# Tuning a minibinder against a Pantoea RNase A-like protein

The target, an RNase A-like domain-containing protein from Pantoea (possibly just one domain of it): MAPLWRLQATRTVRVAAVRSGRINLAVHEALAGSTGGHTLERHIGKTAEELVARLERRPSLYATSSFRTVNEAEQLISRVIRDNSHQIEMWVKHLPPGMNAKMELERIFATQTGIMIRRGSPDVIRCYRVRLVLRFEQWHGKLYFILTAFPKA

The starting design, an 88-residue minibinder: QLELIILSLTFPNGDQARLIIETDDDGRIRIRLEFNNPDSAYTRRTVIRFLRRFFMANNPSADVFISFSFTDDDFDDDFDDDFDFRRR

The two are predicted to dock like this:
């Protein structure tokens, strides 16, 4: 049986995201256990040097990226959610019983969203996309939270 | 402006499917369906029924191209972000 904390935390996060049209990443990353959002830990305010260091620690990654500030990240993520709110609601509402789902959304923006570094190159790449990853768990009800978000070139 | 939606599904029996939905510059929608169990007709039928009933009904005028593939990949919930080789 899935842990109670995931049900409570995911329900709170969903209400906040839908009701205000603005998200709070700290709420999504306060989930206990082996899962929870990691946007703040990995994708906020990182320097090029920190992004390179993460590539060195994580051989499975071909790139790393970062938003400039938490405020900018939350604004960009909120726009992705608002622009796709119908699809998110329909998807959550109509998922077959007993299924878990993960939804990834990618949007292009007219202004820079952050920076990125690719393995094998020191070049700092300007990003104009945002990838948002929502995790859904159909257990005791329909629940989702922001697993991660990051800018892309 | 290219937009991408990826939906990763895990069924109660452990079967996994991934739906990759892309909108090209002309507004055409391409859908790729990937399955980790090539022998499960149930999983394929369920995903196709879901697409037809809910996605197509909400996008009736879109040009839609659907393709199928099978993969040994686990559709991993533990990925760090888009930049992980294991996701590709």
């Amino acid at each position: 049986m899935a842990p109670l904390w995931r049900l409570q935390a995911t329900r709170t996060v969903r209400v906040a995201a839908v009701r205000s049209g603005r998200i709070n990443l700290a709420v999504h990353e306060a989930l206990a256990g082996s899962t929870g959002g990691h946007t703040l830990e990995r994708h906020i305010g990182k320097t090029a040097e920190e992004l390179v260091a993460r590539l060195e620690r994580r051989p499975s990654l071909y790139a790393t990226s970062s938003f400039r500030t938490v405020n900018e990240a939350e604004q960009l993520i909120s726009r992705v959610i608002r622009d796709n709110s119908h699809q998110i609601e329909m998807w959550v509402k109509h998922l077959p019983p007993g299924m878990n789902a993960k939804m990834e959304l990618e949007r292009i923006f007219a202004t820079q969203t952050g920076i990125m570094i690719r393995r094998g190159s020191p070049d700092v790449i300007r990003c104009y996309r945002v990838r948002l990853v929502l995790r859904f768990e159909q257990w005791h009800g329909k629940l989702y939270f922001i697993l991660t978000a990051f800018p892309k070139a | 402006q290219l937009e991408l939606i990826i939906l990763s599904l895990t069924f109660p029996n452990g079967d996994q499917a991934r739906l990759i939905i892309e909108t090209d510059d002309d507004g055409r929608i391409r859908i790729r369906l990937e399955f980790n169990n090539p022998d499960s007709a149930y999983t394929r039928r369920t995903v196709i029924r879901f697409l037809r009933r809910f996605f197509m009904a909400n996008n009736p005028s879109a040009d839609v191209f659907i393709s199928f593939s099978f993969t040994d990949d686990d559709f991993d919930d533990d990925f760090d972000d888009d930049f992980d080789f294991r996701r590709r």

The site has two parts. In one, the binder's first strand pairs with the target strand running from Asn100 to Glu106, while binder Phe50, on a helix, rests against target Trp91, His94, Leu95 and Pro96. In the other, the binder's tail, rich in aspartate and phenylalanine, lies across target Ser60, Tyr62, Phe150 and several arginines.

All structures and outcomes here are computed predictions, and real binding may differ. Each step makes swaps in the best binder so far, called the reference.

## 1. What do Glu22→Val and Asp84→Phe do?

Predicted binding is about the same, so the reference stays. Position 22, on the second strand, has no lasting target contact either way. In the tail, Phe84 still touches target Ser60 and Leu61 but loses aspartate's hydrogen bond to Ser60, which appears dispensable.

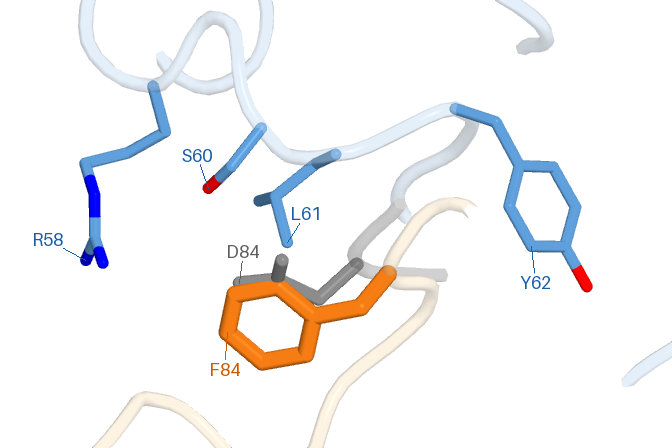
Asp84→Phe, with the old side chain gray, the new one orange, and target Arg58, Ser60, Leu61 and Tyr62 blue. Each close-up shows one of several predicted models, with close polar atoms joined by dashes; the text follows the consensus of the predictions, so the two can differ.

## 2. How do Glu3→Ile and Leu9→Lys fare?

Predicted affinity decreases sharply, and the variant cannot be placed reliably on the target. On the first strand, Glu3 only grazes the target in the reference, whereas Leu9 sits against target Met99 and Ala101. A charge in that nonpolar spot is the likelier culprit.

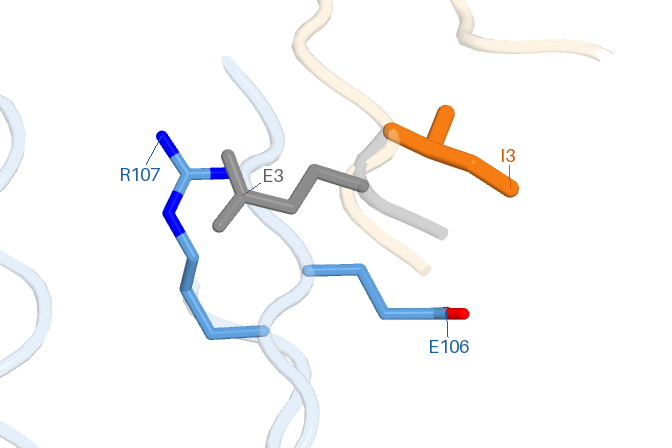
Glu3→Ile, laid onto the earlier pose, beside target Glu106 and Arg107.

## 3. What comes of Phe11→Val and Phe50→Ala?

The variant is a poorer predicted binder. Val11 keeps the first strand's contact with target Met99. Ala50, however, reaches only target Pro96, letting go of Trp91, His94 and Leu95. A methyl group is probably too small to cover this patch.

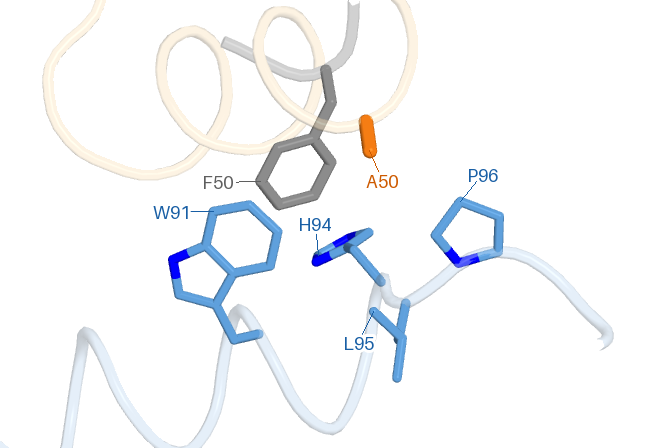
Phe50→Ala beside target Trp91, His94, Leu95 and Pro96.

## 4. What about Asp80→Gln and Phe85→Leu?

The ranking hardly moves. Gln80 gives up a salt bridge to target Arg42. Leu85 loses target Leu61 but keeps its backbone hydrogen bond to Ser60 and its contact with Tyr62, so a smaller hydrophobic residue seems adequate in this part of the tail.

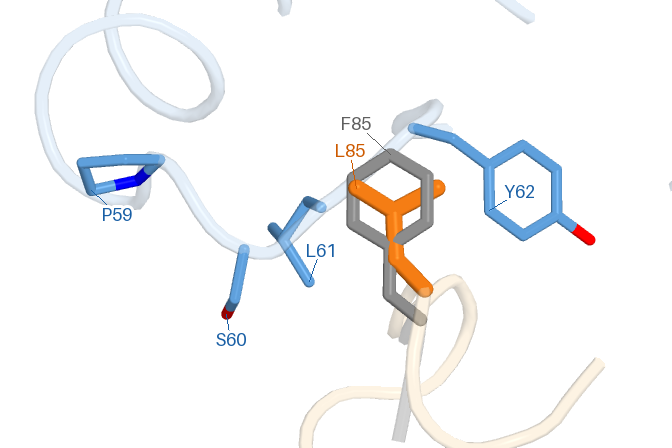
Phe85→Leu near target Pro59, Ser60, Leu61 and Tyr62.

## 5. Where do Arg53→Asn and Met56→Arg lead?

Predicted affinity increases, and this design becomes the reference. Both swaps are on the helix, where neither old residue holds the target. Asn53 now brushes target His94, and Arg56 makes no lasting contact. Elsewhere, binder Leu2 gains contacts with target Asn84 and Leu105, binder Glu3 gains a backbone hydrogen bond to target Glu106, and two tail salt bridges disappear. The strand may sit better, but the swapped residues' own contacts don't explain the gain.

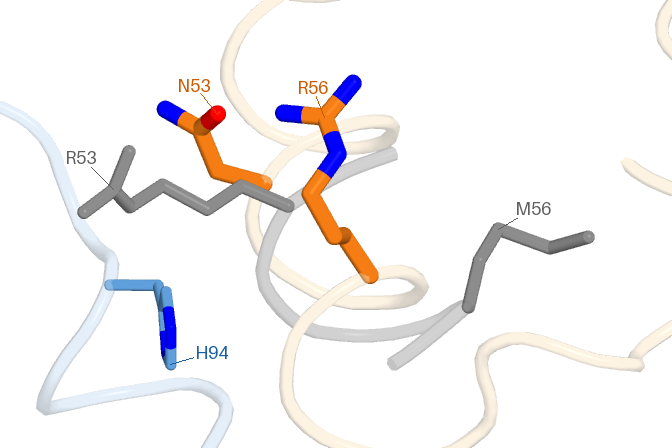
Arg53→Asn and Met56→Arg with target His94.

## 6. What happens with Ala57→Asp and Phe79→Tyr?

The pair is predicted to stabilize the complex, and both swaps join the reference. On the helix, Ala57 scarcely reaches target His94, while Asp57 rests against it and forms a hydrogen bond. In the tail, Tyr79 loses phenylalanine's contact with target Lys102. A carboxylate is a good partner for histidine, making Asp57 the likelier contributor, though it is never tested alone.

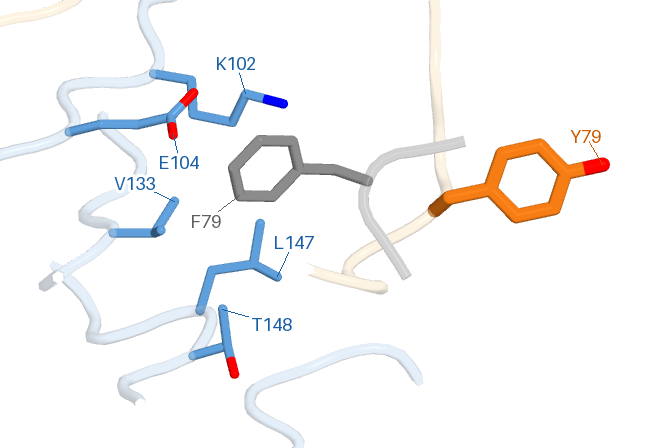
Phe79→Tyr with target Lys102, Glu104 and Val133.

## 7. How does the binder take Thr10→Glu and Phe83→Asp?

It ranks about level with the reference. Position 10 bonds to target Asn100 through its backbone, which glutamate preserves. Asp83 abandons phenylalanine's broad contacts, including target Tyr62, Met116 and Phe150. The tail appears to compensate by shifting: binder Asp84 takes up target Phe150, and binder Phe85 bonds to the backbone of target Tyr62.

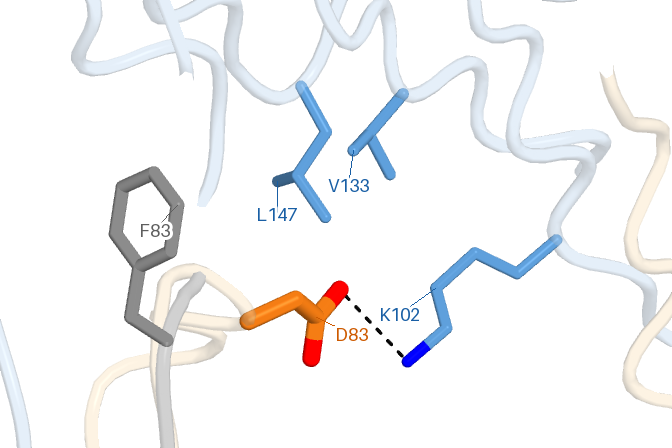
Phe83→Asp, with the old binder laid onto the new pose, and target Lys102, Val133 and Leu147.

## 8. What follows from Ile6→Val and Leu7→Trp?

Predicted affinity is essentially unchanged, and neither strand swap is kept. Val6 preserves the backbone pairing with target Glu104. Trp7 retains leucine's contacts with target Trp91 and Met103 and adds others, including Leu95 and Phe136. There is evidently room for a large ring, but no clear reward.

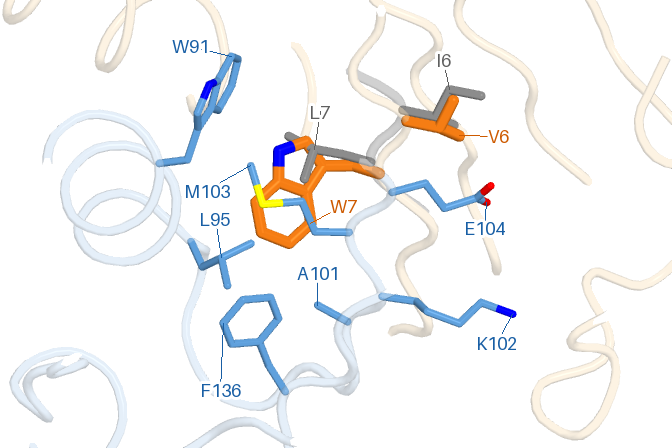
Leu7→Trp and Ile6→Val among target Trp91, Leu95, Met103, Glu104 and Phe136.

## 9. What do Glu3→Arg and Phe50→Trp change?

Predicted binding is weaker. Arg3 loses glutamate's salt bridge to target Arg129 and its backbone bond to Glu106, and binder Leu4 also comes unpaired. Repulsion from target Arg129 may be lifting the strand's end. Trp50 keeps phenylalanine's partners and adds a hydrogen bond to the backbone of target His94, so suspicion falls mainly on Arg3.

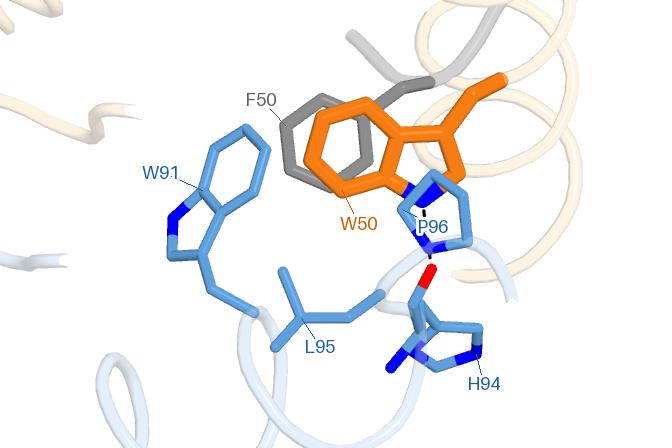
Phe50→Trp with target Trp91, His94, Leu95 and Pro96.

## 10. How do Leu7→Phe and Asp82→Arg turn out?

The design ranks worse. Phe7 still meets target Trp91 and Met103. Arg82 loses aspartate's hydrogen bond to target His43 and its contact with Phe150, and binder Phe83 releases target Tyr62. A long, positive side chain may be unwelcome on this arginine-bearing surface, though Phe7 could share the blame.

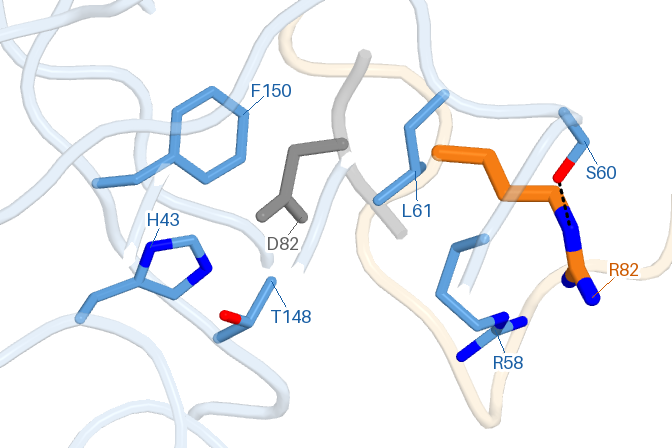
Asp82→Arg near target His43, Arg58, Ser60 and Phe150.

## 11. What is the effect of Thr10→Asn and Phe85→Leu?

Predicted binding stays roughly where it was. Asn10 and Leu85 keep their backbone hydrogen bonds to target Asn100 and Ser60, respectively. Such bonds need no particular side chain, which probably explains the tolerance.

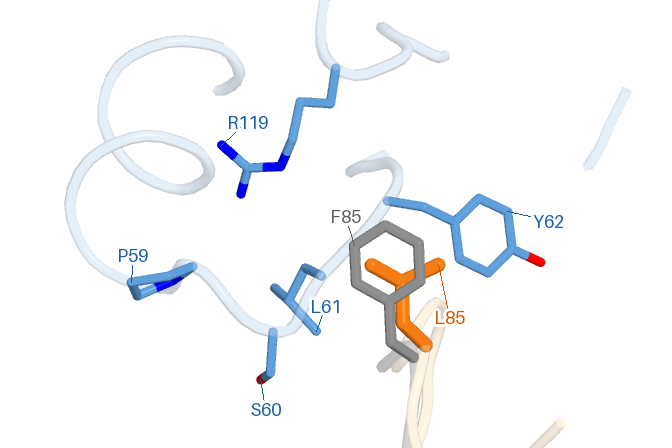
Phe85→Leu beside target Ser60, Leu61, Tyr62 and Arg119.

## 12. What about Leu4→Glu and Leu9→Asn?

This is a far poorer predicted binder. Glu4 loses the backbone bond to target Glu106, perhaps repelled by that residue and nearby Glu104. Polar Asn9 gives up leucine's snug fit against target Met99 and Ala101. As in step 2, a large drop accompanies the loss of Leu9, but either strand swap could contribute.

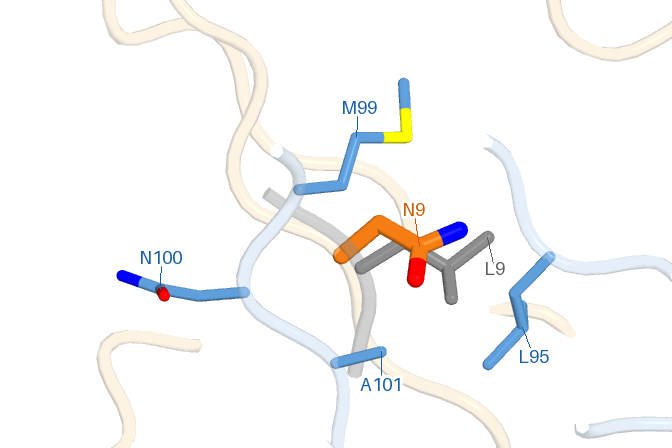
Leu9→Asn among target Leu95, Met99, Asn100 and Ala101.

## 13. Where do Ile5→Lys and Phe50→Gln lead?

They are predicted to destabilize the complex greatly. Lys5 leaves isoleucine's partner, target Leu105, and bonds to the backbone of target Glu104, suggesting that the strand has slipped. Gln50 retains only target His94. Both swaps put polar groups where hydrophobic ones met the target, a plausible cause of the loss.

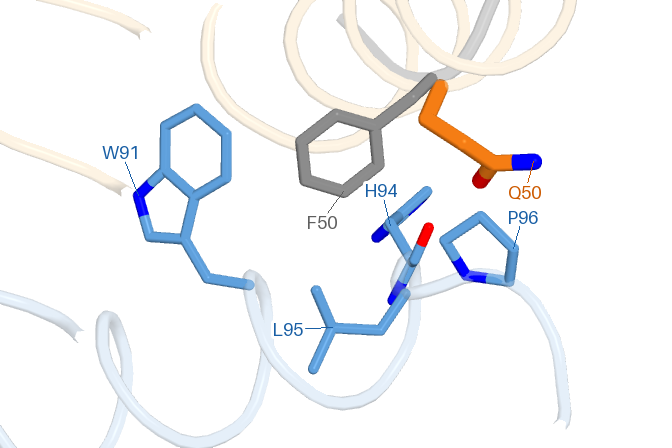
Phe50→Gln near target Trp91, His94, Leu95 and Pro96.

## 14. What comes of Asp81→Pro and Arg86→Ile?

Predicted affinity holds about steady. Pro81 forfeits a salt bridge to target Arg58, and Ile86 a hydrogen bond to target Ser60. These polar tail contacts may be worth little because water competes for them.

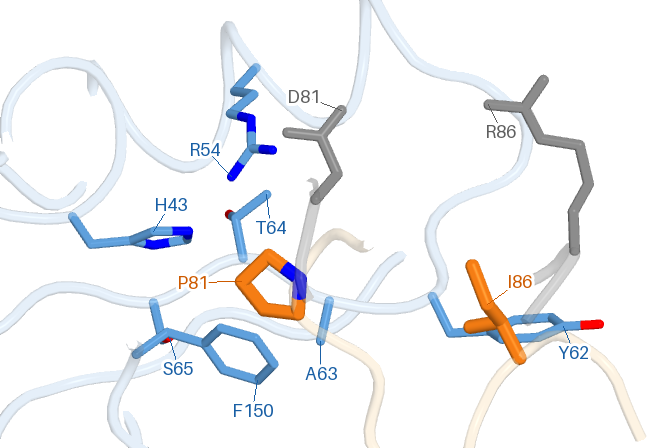
Asp81→Pro and Arg86→Ile, with the old binder laid onto the new pose, and target His43, Tyr62 and Phe150.

## 15. How do Leu7→Glu and Asp80→Gln fare?

Predicted binding is much weaker, and no dependable bound arrangement emerges. In the reference, Leu7 lies against target Trp91 and Met103, while Asp80 engages target His38 and Arg42. Gln80 is tolerated in step 4, so the likely problem is burying Glu7's charge among nonpolar side chains.

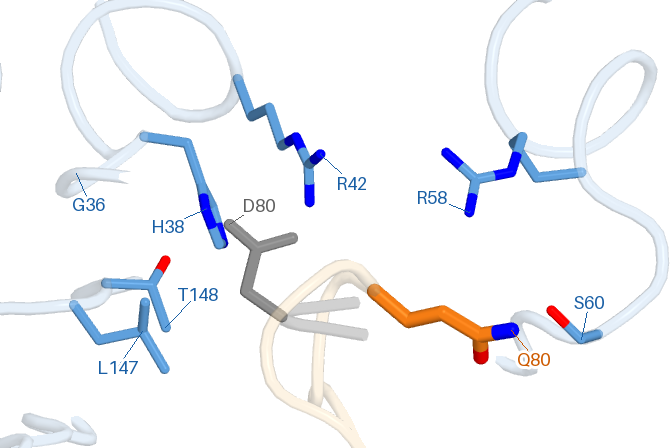
Asp80→Gln with target His38, Arg42 and Arg58.

## 16. What happens with Ile5→Val and Phe50→Arg?

The variant ranks far worse. Val5, a conservative change, still touches target Leu105. Arg50 keeps target His94 and Pro96 but loses Trp91 and Leu95, suggesting that a charged side chain cannot replace the ring on this hydrophobic surface.

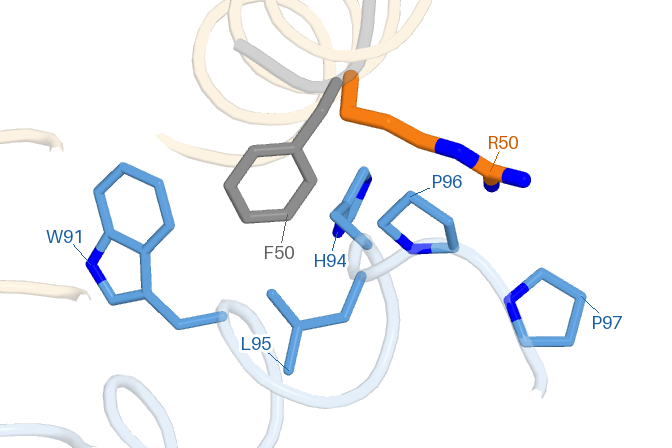
Phe50→Arg beside target Trp91, His94, Leu95 and Pro96.

## 17. What do Leu7→Met and Asp82→Glu do?

They leave the ranking much as it was. Flexible, nonpolar Met7 keeps leucine's contacts with target Trp91 and Met103. Glu82 trades target His43 and Phe150 for a salt bridge to Arg54. Set beside step 10, this hints that charge matters more than exact partners at position 82.

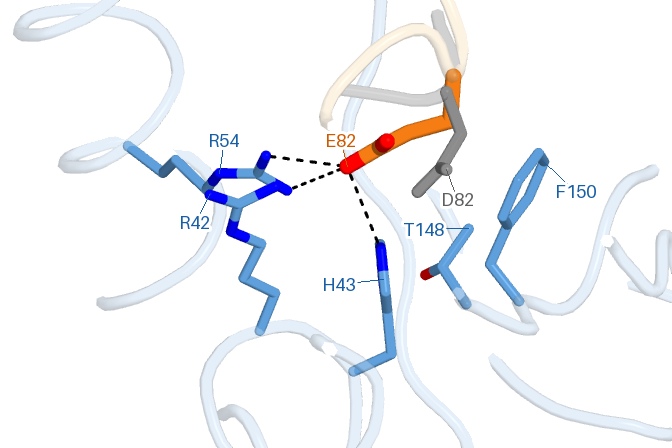
Asp82→Glu among target Arg42, His43, Arg54 and Phe150.

## 18. How do Leu7→Met and Asn59→Phe turn out?

Predicted affinity decreases. Met7 again contacts target Trp91 and Met103. In a binder loop, Asn59 has no lasting target contact and Phe59 only skims target Gln87, while binder Glu3 slips away from target Ile108 and Arg129. Since Met7 is tolerated in step 17, Phe59 is the likelier cause, though its contacts don't show why.

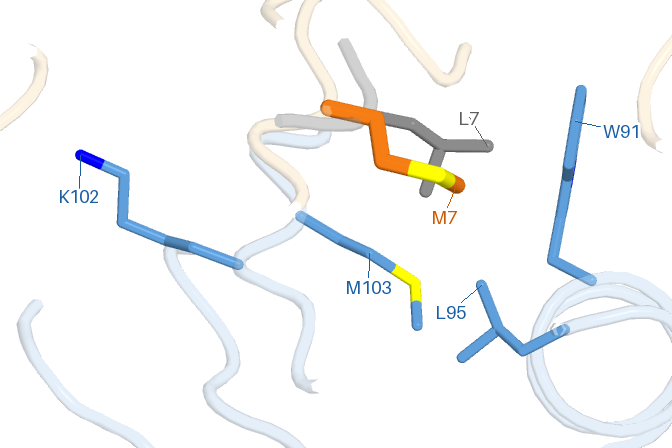
Leu7→Met with target Trp91, Leu95, Lys102 and Met103.

## The final design and what the target wants

The best design is the reference from step 6: QLELIILSLTFPNGDQARLIIETDDDGRIRIRLEFNNPDSAYTRRTVIRFLRNFFRDNNPSADVFISFSFTDDDFDDDYDDDFDFRRR

It carries Arg53→Asn, Met56→Arg, Ala57→Asp and Phe79→Tyr, ranks far better than the start, and has a confidently predicted interface.

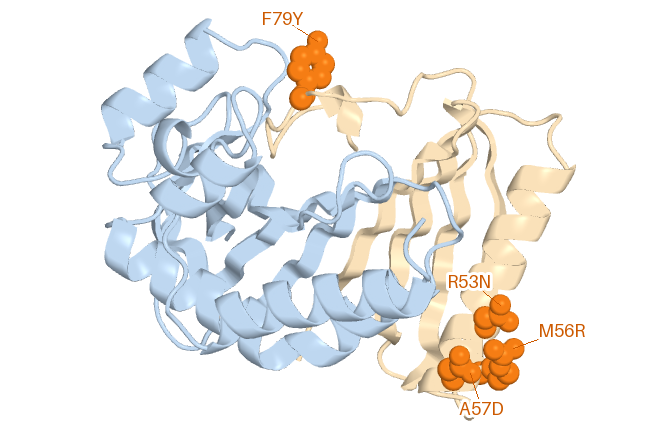
The final complex, with the target pale blue, the binder pale orange and the changed side chains as orange spheres.

Because swaps come in pairs, lessons about single positions are inferences. The predictions favor a binder strand paired with target residues 100 to 106 and presenting a hydrophobic face: Ile5 on target Leu105, Leu7 on target Trp91 and Met103, and Leu9 on target Met99 and Ala101. Position 7 also accepts methionine or tryptophan, but every variant with a charged or polar residue at 5, 7 or 9 ranks far worse. Glutamate looks preferable to arginine at position 3, near target Arg129, while position 10 is permissive.

On the helix, the predictions favor Phe50 over the patch around target Trp91, and the design with Asp57 bonded to target His94. Small, polar or charged replacements for Phe50 are best avoided, and tryptophan shows no demonstrated advantage.

The tail is more forgiving, even at the extensively packed Phe83, although an acid looks safer than arginine at position 82. Above all, the predictions favor keeping the strand paired and the hydrophobic surface beside it covered.